Substitutions in a minibinder against a TGS domain-containing protein

The target is a TGS domain-containing protein from an Alphaproteobacteria bacterium.

Target sequence: MKDIGLNKTGINKLIREGYDLLKLETFFTSGPKESRAWTIKKNTPAPKAASIIHTDFEKNFIRAEAVTCEDFIKYGSAEKCKENGKLRIEGKDYVVKDGDVLYFRVNP

Starting binder sequence: QNLSPEEKMKRFIEIELFGAKKEEIAASWAAKQALKKGDAKSFSEAIEELKKSENPIFKENAPLAESLLDIIKANQ

The predicted pose of the binder on its target:
Amino acid sequence: MKDIGLNKTGINKLIREGYDLLKLETFFTSGPKESRAWTIKKNTPAPKAASIIHTDFEKNFIRAEAVTCEDFIKYGSAEKCKENGKLRIEGKDYVVKDGDVLYFRVNP
Amino acid sequence: QNLSPEEKMKRFIEIELFGAKKEEIAASWAAKQALKKGDAKSFSEAIEELKKSENPIFKENAPLAESLLDIIKANQ
Repeated sequence: MKDIGLNKTGINKLIREGYDLLKLETFFTSGPKESRAWTIKKNTPAPKAASIIHTDFEKNFIRAEAVTCEDFIKYGSAEKCKENGKLRIEGKDYVVKDGDVLYFRVNP
Repeated sequence: QNLSPEEKMKRFIEIELFGAKKEEIAASWAAKQALKKGDAKSFSEAIEELKKSENPIFKENAPLAESLLDIIKANQ
């Protein structure tokens, strides 16, 4: 009977609150060859999130094109999401949401 | 492994994927949402889907995922 140092109620709270205390979010990118998952801190604005992919993307940021992971799976692509009115255009102040599938438009 | 539940959770959430198929993204997202809720059934279903994957990232992390499932089950 060795719990991990907490009673059952404490462990339940640890699991639910532990996730929130990590303050981590996941966003995805999806290209023709592959999809990727990226980890960011909660409250990360879109240009900063883009910098995880490439350091120059923050300074060169124009916009993010965003769909939810649920819609991406449902419709099969960002293009199909757009056709169904699900693609969002987000600017510099957009705070990335957990589960966003993003495409960053940047200056050349 | 002797990682705390918090450390196991952090490692699982921080797993970055590359070379993934859409189905693997879907299952990874479902697993993270289930973990956030402490939902053992949904988590088990998602990690069983990920275990079908040939992607080495999922193969390397399957023991971690199973360990987290055991922790969630112990609290249900």

All structures and outcomes described here are computed, and none has been checked by experiment.

The first trial introduces Lys36Arg/Asn75Ser/Gln76Asn into the binder, and the modelled interface improves. Arg36, in helix 2, keeps the lysine's packing against target Tyr19 and adds salt bridges to target Asp20 and Asp98, plausibly because its broad guanidinium group pairs well with carboxylates. In helix 4, Ser75 still rests on target Ile11 and Asn12 but loses a backbone hydrogen bond to the latter, while the terminal residue 76 remains peripheral. All three substitutions enter the baseline.

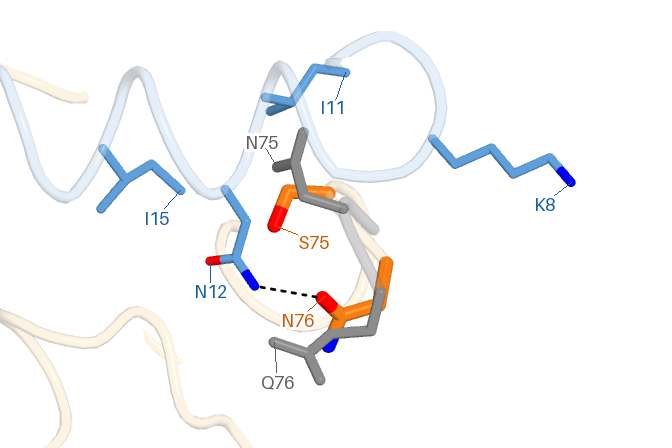
Asn75Ser and Gln76Asn near target Lys8, Ile11, Asn12 and Ile15, with old side chains in gray, new ones in orange and target residues in blue. Each close-up shows one of several predicted models, with close polar atoms joined by dashes; only those that persist from model to model count as bonds in the text.

With Lys10Asn/Lys22Arg, predicted affinity falls sharply. Asn10, in helix 1, still meets target Leu22. In helix 2, Arg22 stays against target Phe72, but the lysine's hydrogen bond to the backbone of target Gly76 gives way to simple packing. That bond may matter, although so modest a change hardly explains the size of the drop. The baseline stands.

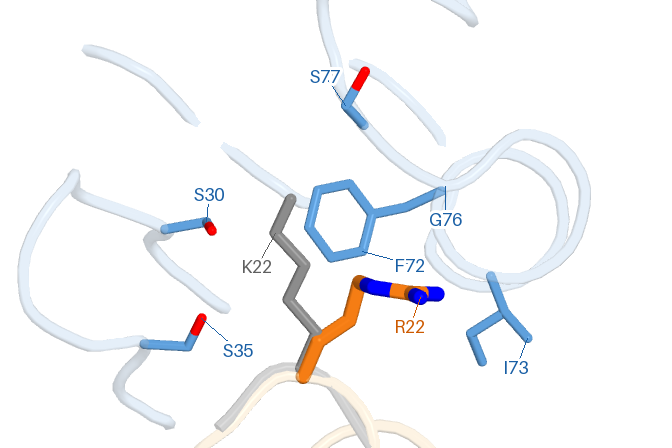
Lys22Arg with target Ser30, Ser35, Phe72, Ile73 and Gly76.

Glu14Ser/Ile25Met is predicted to strengthen binding. In helix 1, residue 14 trades packing on target Leu24 for a backbone hydrogen bond to target Thr39. Met25, in helix 2, keeps target Phe28 and Ser35 as partners and reaches Phe72 in place of Arg36. A long, unbranched, nonpolar side chain may fit between these aromatic rings better than isoleucine does. The binder's loop residues Leu17 and Ala20 also gain packing, and both substitutions are carried forward.

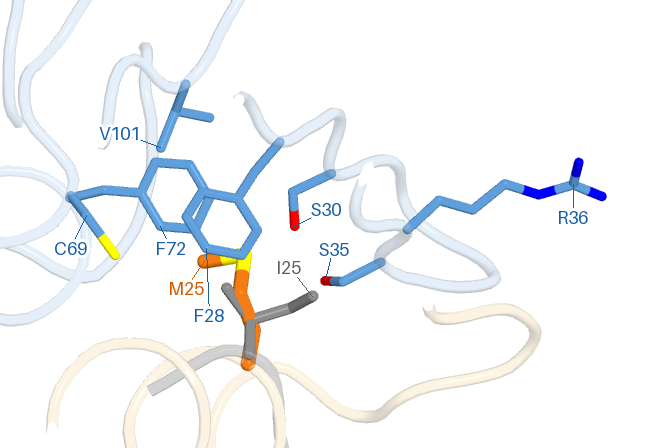
Ile25Met among target Phe28, Ser30, Ser35, Arg36, Cys69 and Phe72.

The next trial, Ala20Leu/Lys37Tyr/Ala74Lys, underperforms badly in silico. Binder Ala20 lay against target Ser35 and shared a backbone hydrogen bond with it, whereas Leu20 finds no lasting partner. The binder shifts, and its Ser14 and Glu16 lose their bonds to target Thr39. Since binder positions 37 and 74 were marginal to begin with, the likeliest cause is that leucine is too bulky for a loop lying so close to the target strand. None is kept.

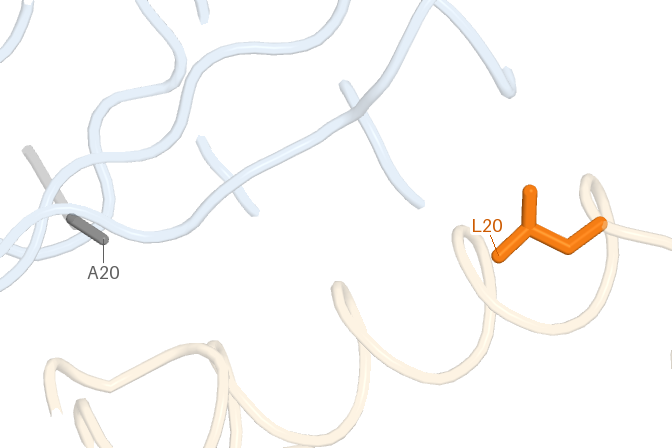
Ala20Leu, with the old binder laid onto the new pose.

Glu16Arg/Phe18Tyr/Met25Ala is expected to reduce affinity greatly. In the binder's loop, Arg16 still packs on target Trp38 but lacks the glutamate's hydrogen bond to the backbone of target Thr39, and Tyr18 lies on target Arg36 as phenylalanine did. Ala25 retains target Phe28 while losing Ser35 and Phe72, which probably leaves a hollow where methionine sat. The damage cannot be assigned to one substitution, and all are discarded.

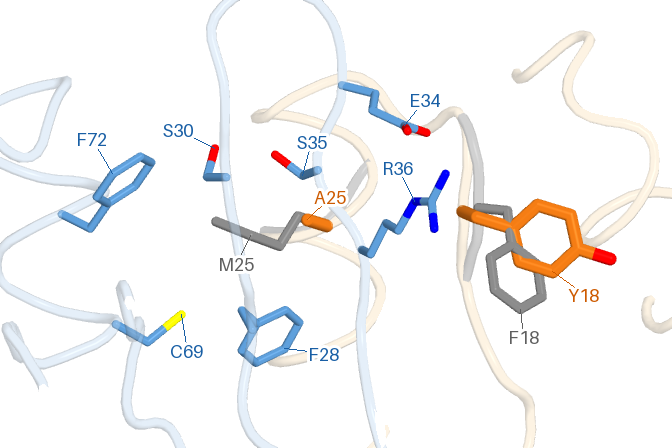
Met25Ala and Phe18Tyr with target Phe28, Glu34, Ser35, Arg36 and Phe72.

Under Ser14Leu/Ser75Tyr, the modelled interface deteriorates severely, and the binder can no longer be placed reliably. The serines had sat close to target Thr39 and to target Ile11 and Asn12, respectively. Crowding is a reasonable guess, especially for a tyrosine ring pressed against the target helix, but there are no dependable new contacts to confirm it. Both serines stay.

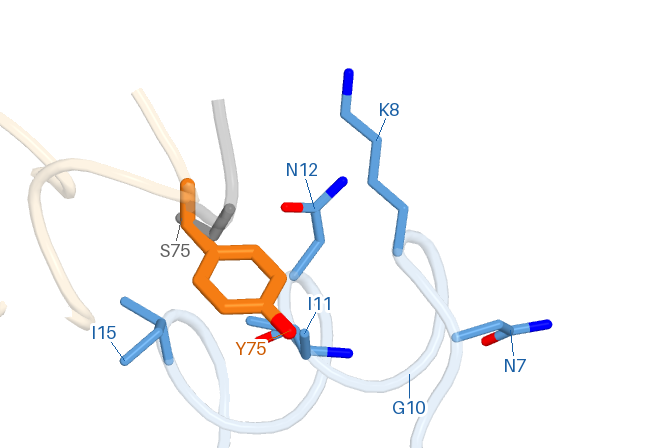
Ser75Tyr laid onto the earlier design's pose, near target Lys8, Ile11, Asn12 and Ile15.

Phe18Met/Ser75Ala leaves predicted affinity essentially unchanged. Met18 only brushes target Glu34, Ser35 and Arg36, where the phenylalanine had packed on Arg36. Ala75 takes over the serine's contacts with target Ile11 and Asn12. Unless the two effects cancel, neither the ring at 18 nor the hydroxyl at 75 is essential. The baseline is retained.

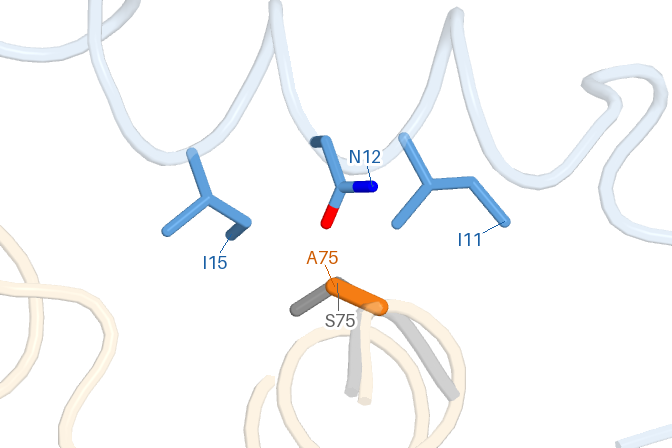
Ser75Ala beside target Ile11, Asn12 and Ile15.

Met25His/Ser75Gln is predicted to weaken binding drastically, and no trustworthy arrangement of the complex emerges. Histidine puts a rigid, polar ring where methionine lay between target Phe28 and Phe72, and glutamine lengthens the side chain facing target Ile11 and Asn12. Either could be a poor fit, and neither is adopted.

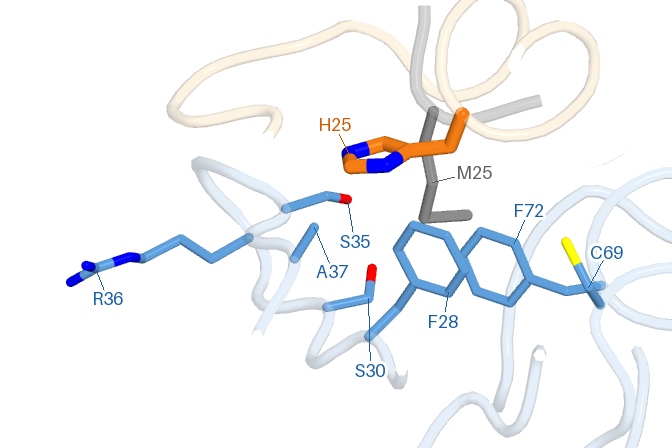
Met25His among target Phe28, Ser30, Ser35, Cys69 and Phe72.

Glu6Leu/Ser28Tyr outperforms the baseline in silico. In helix 1, Glu6 only grazed the target, but Leu6 settles onto target Leu14, Gly18 and Leu22, a nonpolar patch better suited to leucine than to a carboxylate. In helix 2, Tyr28 reaches target Phe28, whereas serine had no steady partner. Both changes plausibly bury more hydrophobic surface. Although binder Arg36 loses its salt bridge to target Asp98, the pair joins the baseline.

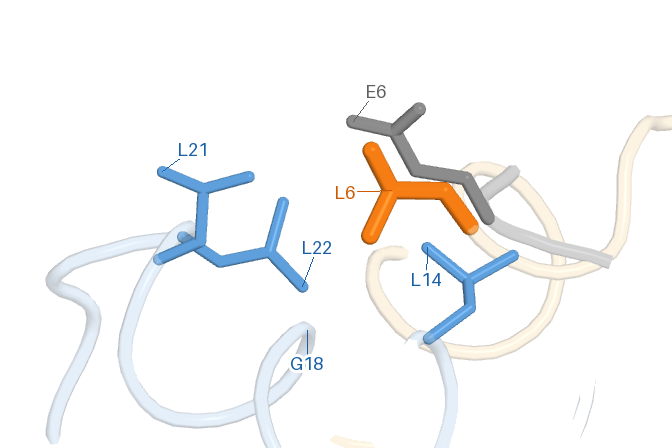
Glu6Leu with target Leu14, Gly18, Leu21 and Leu22.

With Tyr28Trp/Trp29Met, predicted affinity falls steeply. Trp28, despite its size, only skims target Thr26 and Phe28. Its neighbour Met29 keeps target Phe28, Asp98 and Gly99, but gives up the tryptophan's packing on Cys69 and Glu70 and its hydrogen bond to Glu70. Methionine has neither the broad face nor the NH donor of an indole, which may explain much of the loss. Helix 1 also sheds contacts with target Leu22 and Leu24, and the baseline stands.

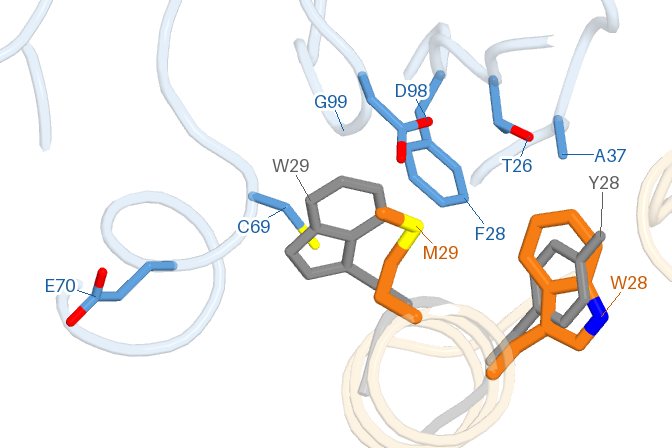
Trp29Met and Tyr28Trp with target Thr26, Phe28, Cys69, Glu70, Asp98 and Gly99.

Arg36His/Ala74Ser makes no appreciable difference to the modelled interface. His36 still packs on target Tyr19 and replaces the salt bridge to target Asp20 with a hydrogen bond, suggesting that a polar partner can serve here without a full charge. Residue 74 stays on the fringe near target Lys8. Neither is carried forward.

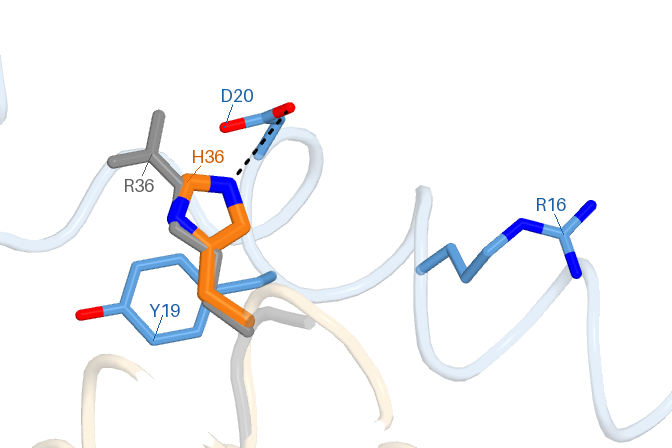
Arg36His near target Arg16, Tyr19 and Asp20.

Ile13Ser/Ser75Gln is expected to reduce affinity. Ile13, in helix 1, packed on target Tyr19, Leu22 and Leu24 and made a backbone hydrogen bond to target Thr26. Serine makes only glancing contact, and nearby binder Met9 loses target Tyr19 and Leu22, as though a shared hydrophobic cluster had loosened. Gln75 is accommodated this time, moving from target Ile11 to Ile15 while staying bonded to Asn12. Glutamine therefore need not prevent docking, which casts suspicion on His25 in the earlier pairing. The baseline is kept.

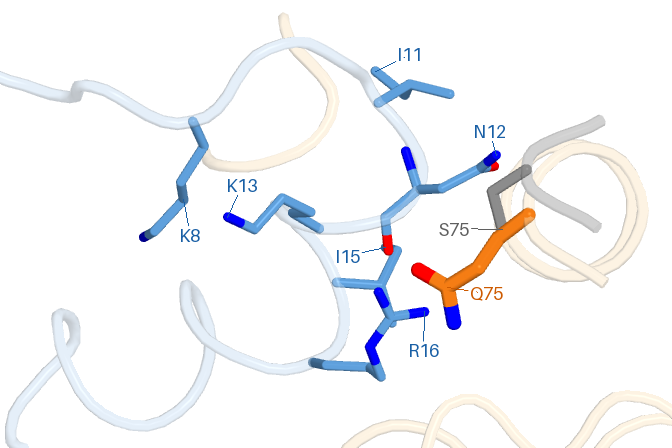
Ser75Gln with target Lys8, Ile11, Asn12, Ile15 and Arg16.

The modelled interface also deteriorates with Leu6Asn/Ala26Met/Lys32His. Polar Asn6 largely leaves the patch that leucine covered, and Met26 merely preserves alanine's contact with target Ile73. Lys32, in helix 2, had hydrogen-bonded to target Tyr19 and Thr26 and formed a salt bridge with target Asp98. The shorter histidine keeps only packing on Thr26. Binder Arg36 regains Asp98, apparently without making up for these losses, so the variant is set aside.

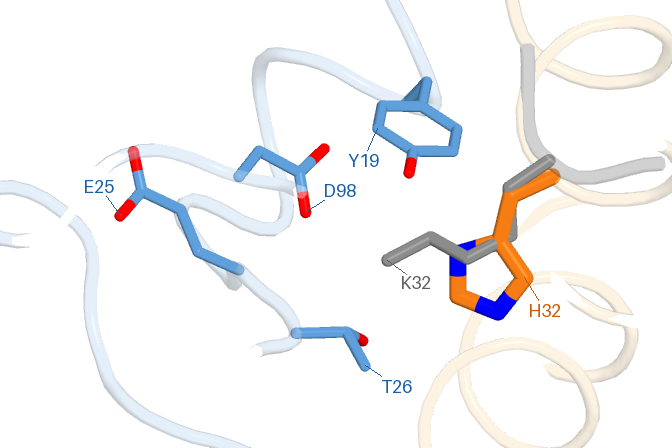
Lys32His with target Tyr19, Glu25, Thr26 and Asp98.

Predicted affinity holds about level with Glu16Phe/Gly19Asn. Phe16 packs on target Trp38 but loses the glutamate's packing and hydrogen bond at target Thr39, and the meeting of aromatic rings may compensate. Asn19 preserves glycine's bond to target Glu34, which is made through the binder's backbone. The baseline does not change.

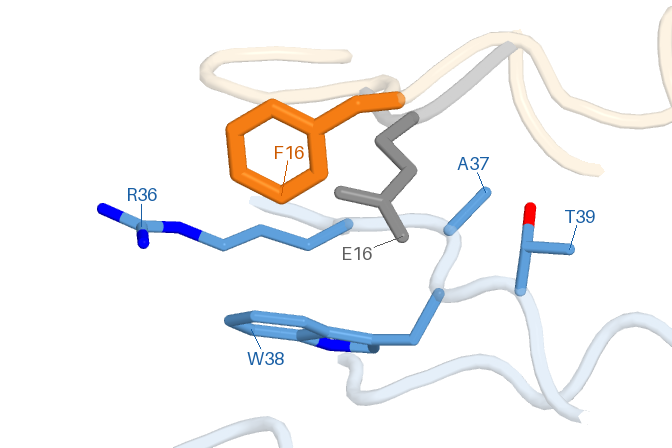
Glu16Phe beside target Arg36, Ala37, Trp38 and Thr39.

Lys21Tyr/Trp29Ile/Gln33Lys is predicted to weaken binding severely, leaving the binder without a credible placement. Binder Lys21 and Gln33 had only slight contact with the target, whereas Trp29 spanned target Phe28, Cys69, Glu70, Asp98 and Gly99. Replacing its indole with a short, branched side chain is the most likely cause, in keeping with the Trp29Met variant, though neither trial isolates it. None is retained.

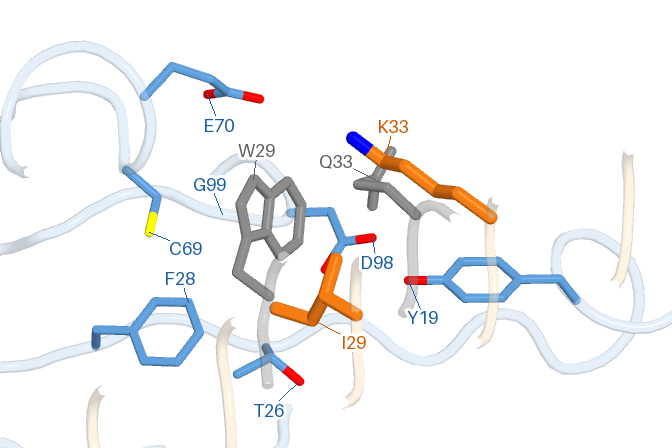
Trp29Ile and Gln33Lys laid onto the earlier design's pose, near target Tyr19, Phe28, Cys69, Glu70 and Asp98.

Phe18Met/Arg36Met underperforms in silico. Met18 again makes only light contact with target Glu34, Ser35 and Arg36. At binder position 36, methionine keeps the packing on target Tyr19 but offers target Asp20 no polar partner. Because Phe18Met appeared in a neutral variant earlier, and histidine could hydrogen-bond to Asp20, this missing interaction is the more probable cause. The baseline stands.

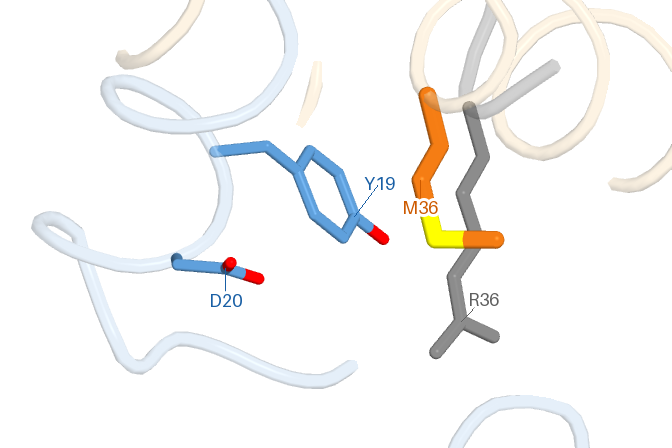
Arg36Met with target Tyr19 and Asp20.

The best design overall carries Glu6Leu/Glu14Ser/Ile25Met/Ser28Tyr/Lys36Arg/Asn75Ser/Gln76Asn. Its interface is modelled with confidence, and it far outperforms the starting binder in silico.

Final binder sequence: QNLSPLEKMKRFISIELFGAKKEEMAAYWAAKQALRKGDAKSFSEAIEELKKSENPIFKENAPLAESLLDIIKASN

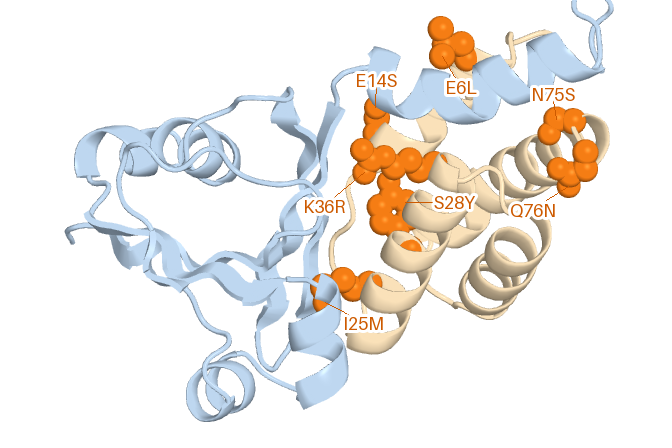
The final complex, with the target in pale blue, the binder in pale orange and side chains that differ from the start as orange spheres.

Against this target, the predictions favor two hydrophobic clusters joined by a closely fitted loop, with the caution that every trial changed several residues together. In helix 1, nonpolar side chains at binder positions 6, 9 and 13 cover the target surface formed by Leu14, Gly18, Tyr19, Leu22 and Leu24. In helix 2, flexible Met25, aromatic Tyr28 and the indole of Trp29 gather around target Phe28. Between them, binder Ser14, Leu17, Gly19 and Ala20 make backbone hydrogen bonds along target Glu34 to Thr39, with a small side chain apparently preferred at 20.

Around these clusters, the models favor lysine at binder position 22 for the backbone of target Gly76, lysine at 32 for target Tyr19, Thr26 and Asp98, and arginine or histidine at 36 for target Asp20. Serine or alanine suits binder position 75, and there is some latitude at 16, 18, 19 and 74. The predictions argue against small polar residues at 6 and 13, added bulk at 20 and 75, alanine or histidine at 25, loss of the tryptophan at 29, and a nonpolar side chain at 36.